Mutations in a nanobody designed against a DUF1476 protein

The target was a DUF1476 domain-containing protein from Rhizobiaceae.

Target sequence: MTALKKRAQALENQFARQAEIQFKARVRGSKMVGRWAAYTMGLDDVEAYARTVAVKQVVEPHRLLEQLRQDFSSAGVAVSDADIDSRIHQFIEQATDEIFAGQ

Starting nanobody, numbered sequentially along the chain: QVQLVETGGGLVQAGGSLRLSCAASGNTFGVFMMGWFRQAPGKQRELVAAILTNGITSYADSVKGRFTISRDNTKGSVYLQMNSLKPEDTAVYYCAAWKETPGDGVDIYWGRGTQVTVSS

The predicted pose of the binder on its target:
């Protein structure tokens, strides 16, 4: 295998690993977001709600903030868009850190 | 636990169409959510389309109305119909299968990818 071909293979492997870590972090972080939201709304089944949030993040990631806003509104709980956005970023970052620490 | 093989990539003129196929083998296909990701040189791998076990689909905004994902649970296959292709759709397309695991984890499996090149 030529040096150029070895370098190309190494770069492809790095991109695949990065994509896997990012995907795992989004799933894990979205469950953290869901638990926070469920506790804030006072829902009985926190883990069931967290699972729906994680599925939403995978299926329509750009719509997660809208979904949370709608759910908070339906529950009569006042949470600003800025607070929702801040929590999403915080938990995705935390999940990313935890995945790296577990490696 | 699952092997994924993509086919259908190639060179196509802008405005043209391609259909990607992904054959899944190994484990029970029906427990996996399926999707297509793409990665252009120097960019991060991005989700293009996803299809859940119950048939619900989702698409990146950049491909809505042009791309259609479908699955055949009997054949263990997932497809991506790509219409109205643009040069910016040029990328390696990866089939992916994933399921949730305990402890807020997820198992995800990737295919080797198939190159799609859209010339202007």
């Amino acid at each position: 295998m030529t040096a150029l071909k070895k370098r190309a293979q190494a770069l492809e492997n790095q991109f695949a690993r990065q994509a896997e870590i990012q995907f795992k972090a989004r799933v894990r972080g979205s469950k953290m977001v869901g638990r926070w939201a469920a506790y804030t709304m006072g829902l009985d089944d926190v883990e069931a709600y967290a699972r729906t949030v994680a599925v939403k993040q995978v299926v329509e990631p750009h719509r997660l903030l809208e979904q949370l806003r709608q759910d908070f509104s339906s529950a009569g709980v006042a949470v600003s868009d800025a607070d929702i956005d801040s929590r999403i970023h915080q938990f995705i970052e935390q999940a990313t850190d935890e995945i790296f620490a577990g490696q | 636990q699952v092997q994924l093989v993509e086919t259908g990539g190639g060179l196509v003129q802008a405005g043209g169409s391609l259909r990607l196929s992904c054959a899944a083998s190994g484990n029970t296909f029906g427990v996996f959510m399926m999707g297509w990701f793409r990665q252009a040189p120097g960019k991060q791998r991005e989700l293009v389309a996803a299809i859940l076990t119950n048939g619900i689909t989702s698409y990146a905004d950049s491909v809505k109305g042009r791309f259609t994902i479908s699955r055949d649970n009997t054949k263990g296959s997932v497809y991506l119909q790509m219409n109205s292709l643009k040069p910016e759709d040029t990328a390696v397309y990866y089939c992916a299968a994933w399921k949730e695991t305990p402890g807020d984890g997820v198992d995800i499996y990737w295919g080797r990818g198939t190159q799609v090149t859209v010339s202007s």

All structures and outcomes were computed rather than measured, with each effect obtained by comparing predicted interfaces.

Step 1. With S58→Y, W98→V and D104→F, the binder's predicted hold on the target loosened sharply. In the starting design, which served as the reference, S58 in CDR2 hydrogen-bonded to the backbone of target V59. In CDR3, W98 lay against target F23 and V58, while D104 rested on target R28 and K31 and formed a salt bridge with R35, although it also sat near the acidic E47. The variant could not be placed reliably, so no single mutation could be blamed.

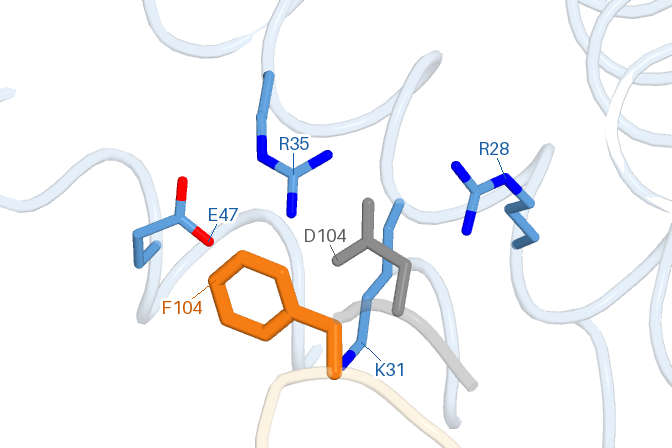
D104→F, with the variant overlaid on the reference pose, showing the old side chain in gray, the new one in orange and target R28, K31, R35 and E47 in blue. These views use one predicted model apiece and draw its polar contacts as dashes; the text counts only contacts that most of the models share.

Step 2. The variant carrying D104→Y and I108→W, both in CDR3, was predicted to bind far worse, and no dependable pose emerged. Tyrosine removed the charge that had paired with target R35, and tryptophan added considerable bulk where I108 had met target E20 and F23. Crowding at either site was a possible cause.

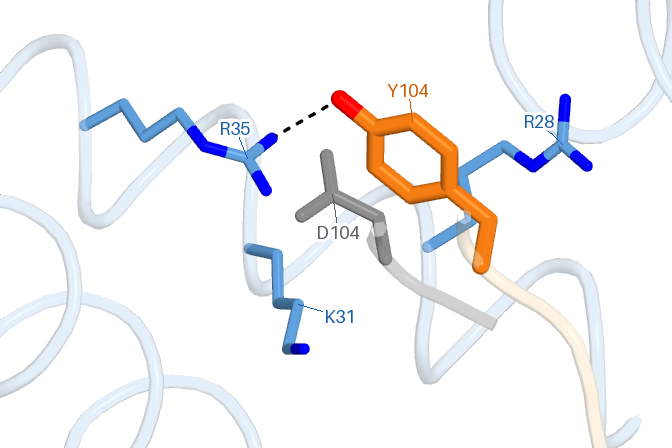
D104→Y beside target R28, K31 and R35.

Step 3. Once S58→V, D104→W and I108→F were introduced, the modelled interaction weakened greatly, and the binder's position was again uncertain. Valine lacked the hydroxyl of S58, and aromatic rings again occupied binder positions 104 and 108. Every aromatic residue at 104 had accompanied a large loss, though never as the only mutation. The starting design remained the reference.

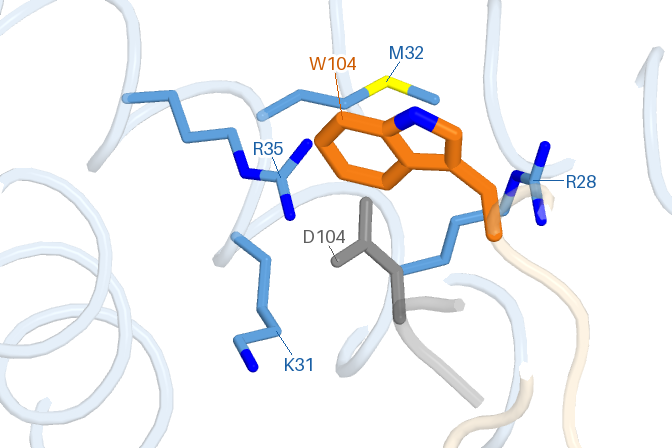
D104→W beside target R28, K31, M32 and R35.

Step 4. With E100→Q and D104→M in CDR3, the predicted hold tightened. Q100 traded a salt bridge with target K31 for hydrogen bonds to that residue and to the backbone of target R51, and it lay against both. M104 gave up the salt bridge with target R35 but extended along R28, K31, M32 and R35, no longer bringing a negative charge near E47. The binder's backbone lost a hydrogen bond from G103 to target R28 and gained bonds from T101 and G103 to target K31. Binder M33 reached target V55, while I108 left target E20. A better-seated loop may have explained the gain, which could not be divided between the mutations. This variant became the reference.

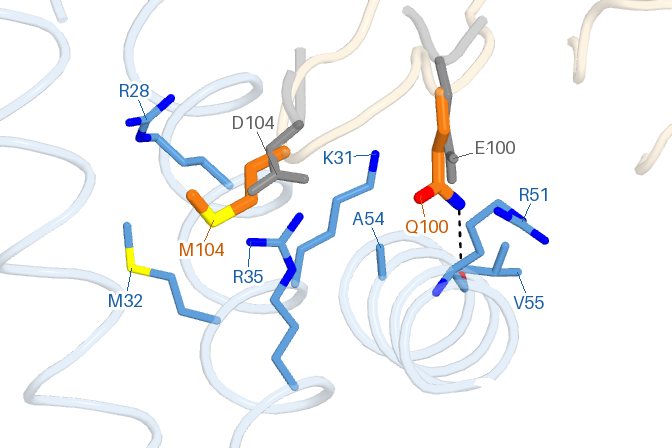
D104→M and E100→Q among target R28, K31, M32, R35, R51, A54 and V55.

Step 5. The Q100→E and I108→L variant was expected to bind much less well than the new reference. The restored glutamate formed a salt bridge with target R51 but lacked the hydrogen bonds of Q100. L108 touched target E20, F23 and K24, where isoleucine had touched only F23. Elsewhere, binder S58 and G105 lost their hydrogen bonds to target V59 and K31, respectively, and M33 left target V55. These losses may have outweighed the added contacts.

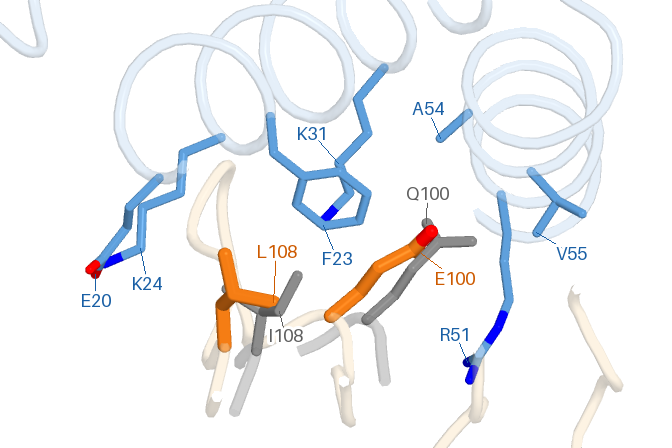
Q100→E and I108→L with target E20, F23, K24, K31, R51, A54 and V55.

Step 6. Once G103→Y, M104→Q and G105→D were introduced, the computed interaction weakened severely, leaving no credible pose. Both CDR3 glycines had hydrogen-bonded to target K31 through their backbones, on either side of the nonpolar M104. Glycine permits backbone angles that other residues disfavor, so the loop may have lost access to its bound shape.

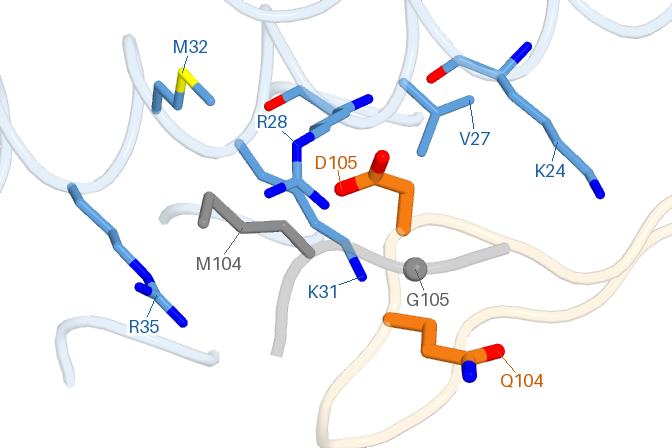
M104→Q and G105→D, overlaid on the reference pose, near target K24, V27, R28, K31, M32 and R35.

Step 7. With S58→A and Q100→D, the modelled hold loosened markedly. A58 still touched target V59 but could not hydrogen-bond to its backbone. D100 formed a salt bridge with target K31 but lost contact with R51, and the backbone bonds from binder T101 and G103 to target K31 disappeared. The shorter aspartate may have held the loop in a less favorable position.

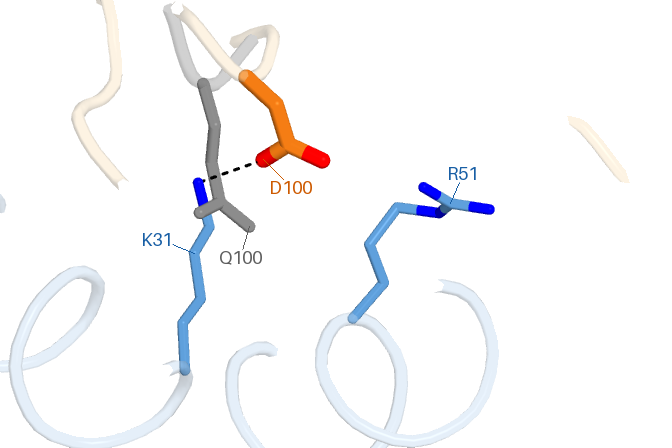
Q100→D near target K31 and R51, with the old binder overlaid on the new pose.

Step 8. The variant with T101→S and G103→P was predicted to bind far worse and had no well-defined placement. Both CDR3 positions had engaged target K31 through the backbone. Serine was a conservative replacement, whereas proline restricts backbone rotation, making it the likelier, though unisolated, cause.

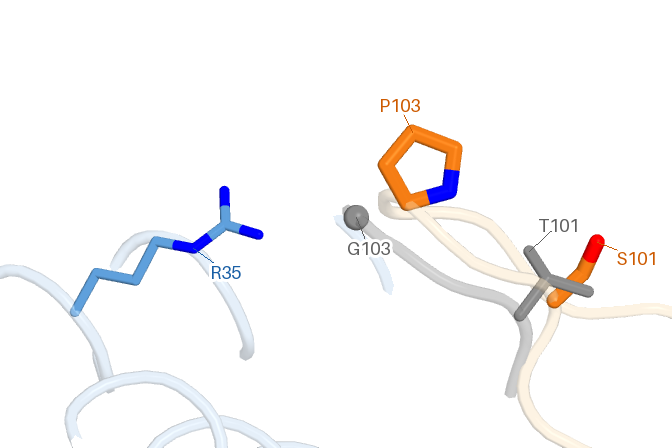
G103→P and T101→S near target R35.

Step 9. Once W98→F, Q100→D and M104→T were introduced, the predicted interaction weakened greatly. F98 touched target V27 in place of F23 and V58, and T104 no longer reached target R28. D100 formed salt bridges with target K31 and R51, but the hydrogen bonds from binder S58, T101 and G103 were lost, and binder D61 approached the similarly charged target E60. Favorable charge pairing at position 100 was evidently not enough to offset the other changes.

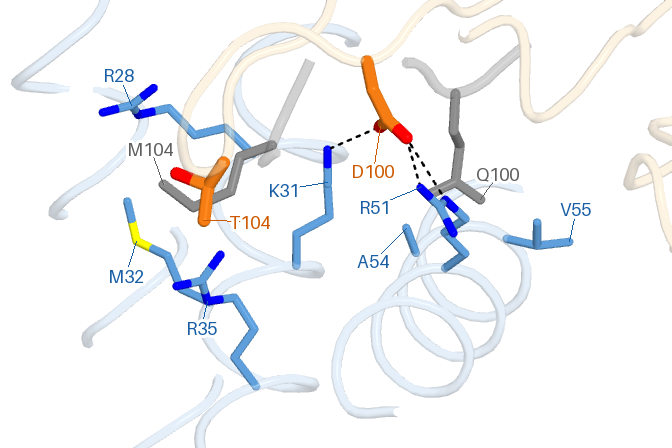
M104→T and Q100→D among target R28, K31, M32, R35, R51, A54 and V55.

Step 10. With L52→K, Q100→N and I108→V, the expected hold loosened sharply, and the model did not settle on a pose. Lysine put a charge in CDR2 where leucine had covered the hydrophobic target V55. Asparagine and valine shortened the side chains that had reached target K31 and R51, and target F23, respectively. Any of these could have contributed.

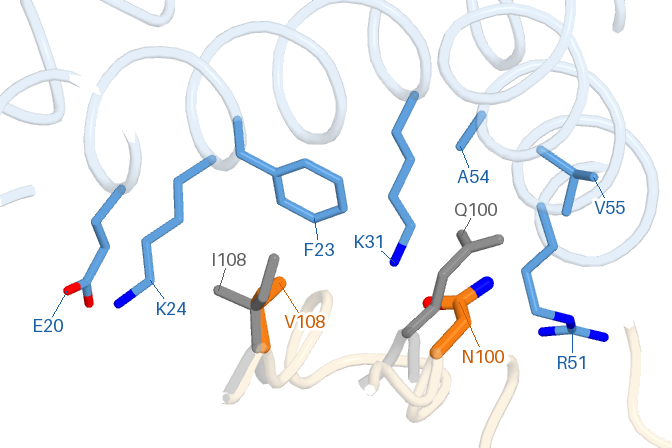
Q100→N and I108→V, overlaid on the reference pose, with target E20, F23, K24, K31, R51, A54 and V55.

Step 11. The A50→L and M104→Q variant was computed to bind much worse and could not be positioned with confidence. A50 in CDR2 had only grazed target V59, but there may have been too little room for leucine. Glutamine made binder position 104 more polar, as in step 6, again alongside another change. The step 4 design remained the reference.

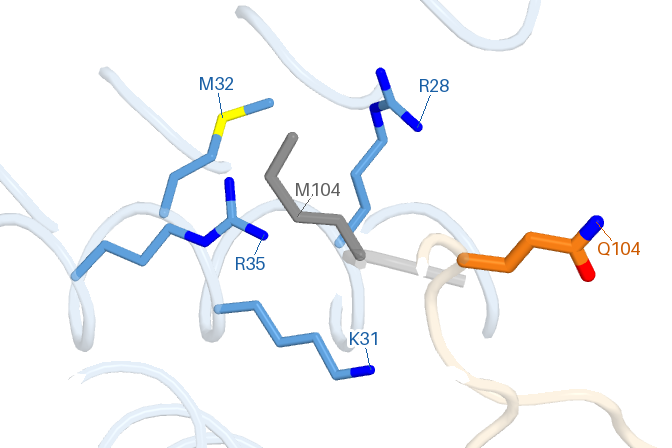
M104→Q, overlaid on the reference pose, beside target R28, K31, M32 and R35.

Step 12. Once F29→S, Q100→E and M104→G were introduced, the predicted interaction strengthened greatly, and the pose shifted. Binder position 29 in CDR1 made no stable target contact before or after. E100 formed salt bridges with target K31 and R51 despite lying near the acidic E47, while G104 only brushed target R28. In CDR1, F32 gained contact with target V27 and R51, and M33 with target V58. Binder W98 left target V58, T101 lost its bond to target K31, and S58 hydrogen-bonded to target E60 instead of V59. Since Q100→E had accompanied a large loss in step 5, its value appeared to depend on context. Glycine may have freed CDR3 to let the binder reseat, but no mutation was isolated. This variant became the reference.

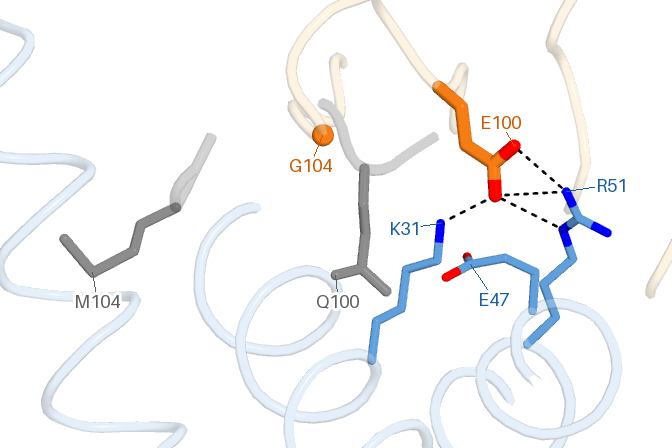
Q100→E and M104→G near target K31, E47 and R51, with the old binder overlaid on the new pose.

Step 13. With I56→T and S58→F in CDR2, the modelled hold loosened considerably. T56 lost the light contact that isoleucine had made with target T52 and V55. F58 still lay on target V55 and V59 but could not hydrogen-bond to E60. The pose moved, and although binder W98 and I108 regained target V58 and F23, binder F32, Q39 and Q44 lost target V27, E12 and F15, respectively. The ring may have displaced the binder.

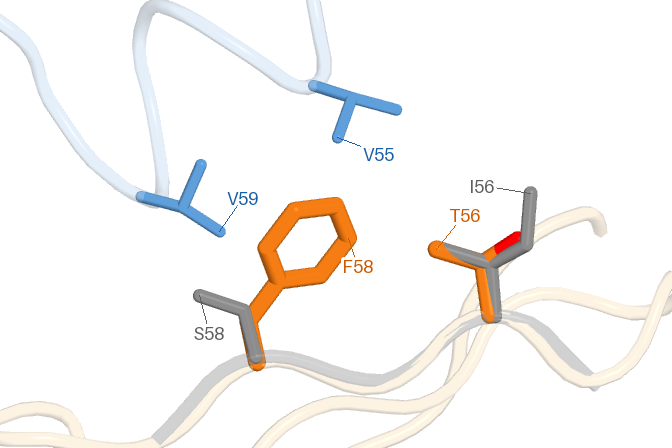
S58→F and I56→T near target V55 and V59, with the old binder overlaid on the new pose.

Step 14. The variant with L52→H and I56→Y was expected to bind far worse, and its pose was unresolved. L52 had rested on target R51, T52 and V55, with I56 at the edge of the same patch. As in step 10, a more polar residue at binder position 52 may have suited this surface poorly, although the bulk of tyrosine was another possible cause.

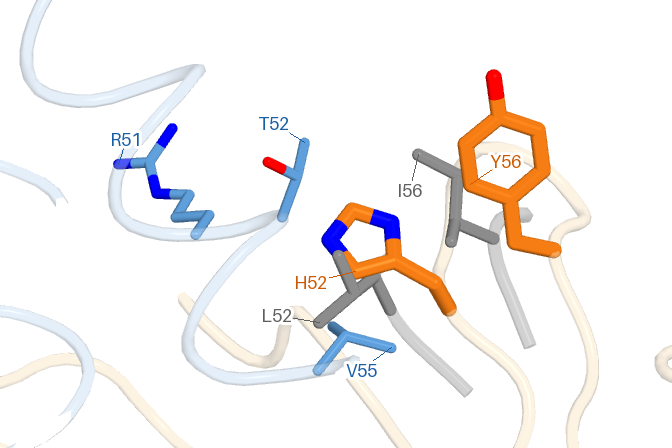
L52→H and I56→Y beside target R51, T52 and V55.

Step 15. Once T57→A and I108→L were introduced, the predicted interaction persisted essentially unaltered. Binder position 57 in CDR2 had no lasting target contact in either form, and L108 lay against target E20 and K24 just as isoleucine had. Binder Q39 lost its hydrogen bond to target E12 at little apparent cost. Leucine therefore seemed tolerated at 108 in this pose, but the reference was retained.

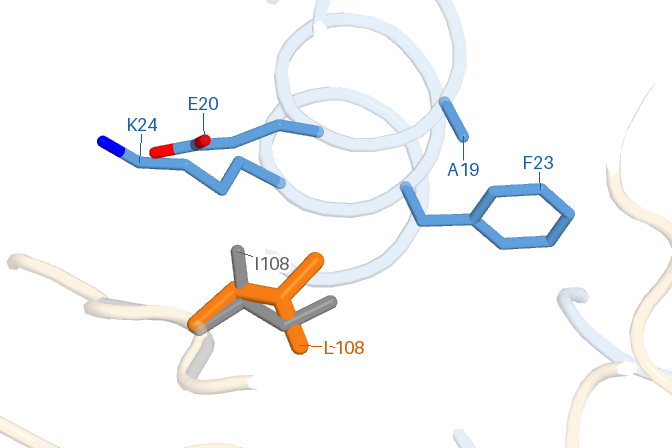
I108→L with target A19, E20, F23 and K24.

Step 16. With F32→Q, W98→Y and V106→P, the computed hold loosened drastically, and no trustworthy pose was obtained. All three binder residues had converged on target V27, with F32 also contacting R51 and W98 contacting F23. The mutations probably disrupted this hydrophobic cluster by adding polarity and constraining the CDR3 backbone.

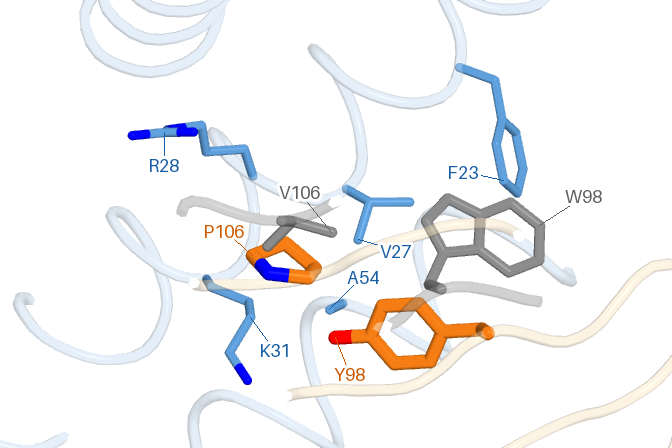
V106→P and W98→Y near target F23, V27, R28, K31 and A54.

The best design overall came from step 12. It differed from the start only by F29→S and D104→G, had a confidently modelled interface and was predicted to bind far better.

Final sequence: QVQLVETGGGLVQAGGSLRLSCAASGNTSGVFMMGWFRQAPGKQRELVAAILTNGITSYADSVKGRFTISRDNTKGSVYLQMNSLKPEDTAVYYCAAWKETPGGGVDIYWGRGTQVTVSS

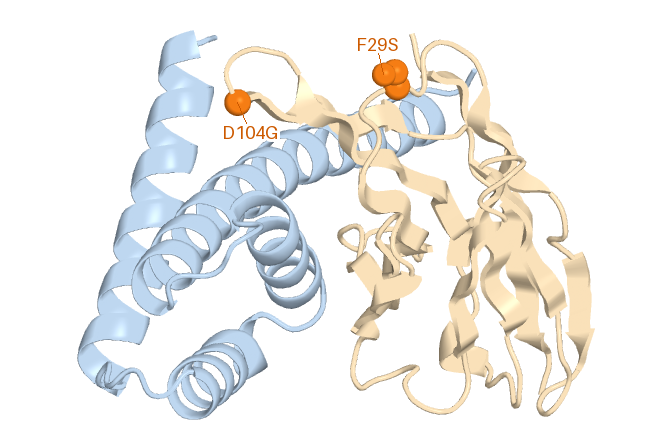
The final complex, with the target in pale blue, the binder in pale orange and the side chains that differ from the start as orange spheres.

The predictions favored broad nonpolar coverage of the target's helices. Binder F32, W98 and V106 enclosed target V27; F37, L47 and W98 met target F23; and M33, L47 and L52 covered the patch formed by target V55, V58 and V59. Framework residues Q44, R45 and W110 extended the interface over target F15, A16, A19 and E20, and either isoleucine or leucine served at binder position 108. Among polar contacts, the best design used a small hydroxyl side chain at 58 and a glutamate at 100 that reached both target K31 and R51, with glycine at 104 in the same loop. Binder D61 and K64 paired with target R63 and E60, respectively.

The predictions disfavored variants that replaced binder S58, W98 or G103, put polar residues at 52, shortened the side chain at 100, or placed aromatic rings at 104 or 108. Because every step combined mutations, these preferences were inferences from patterns across variants and not isolated effects.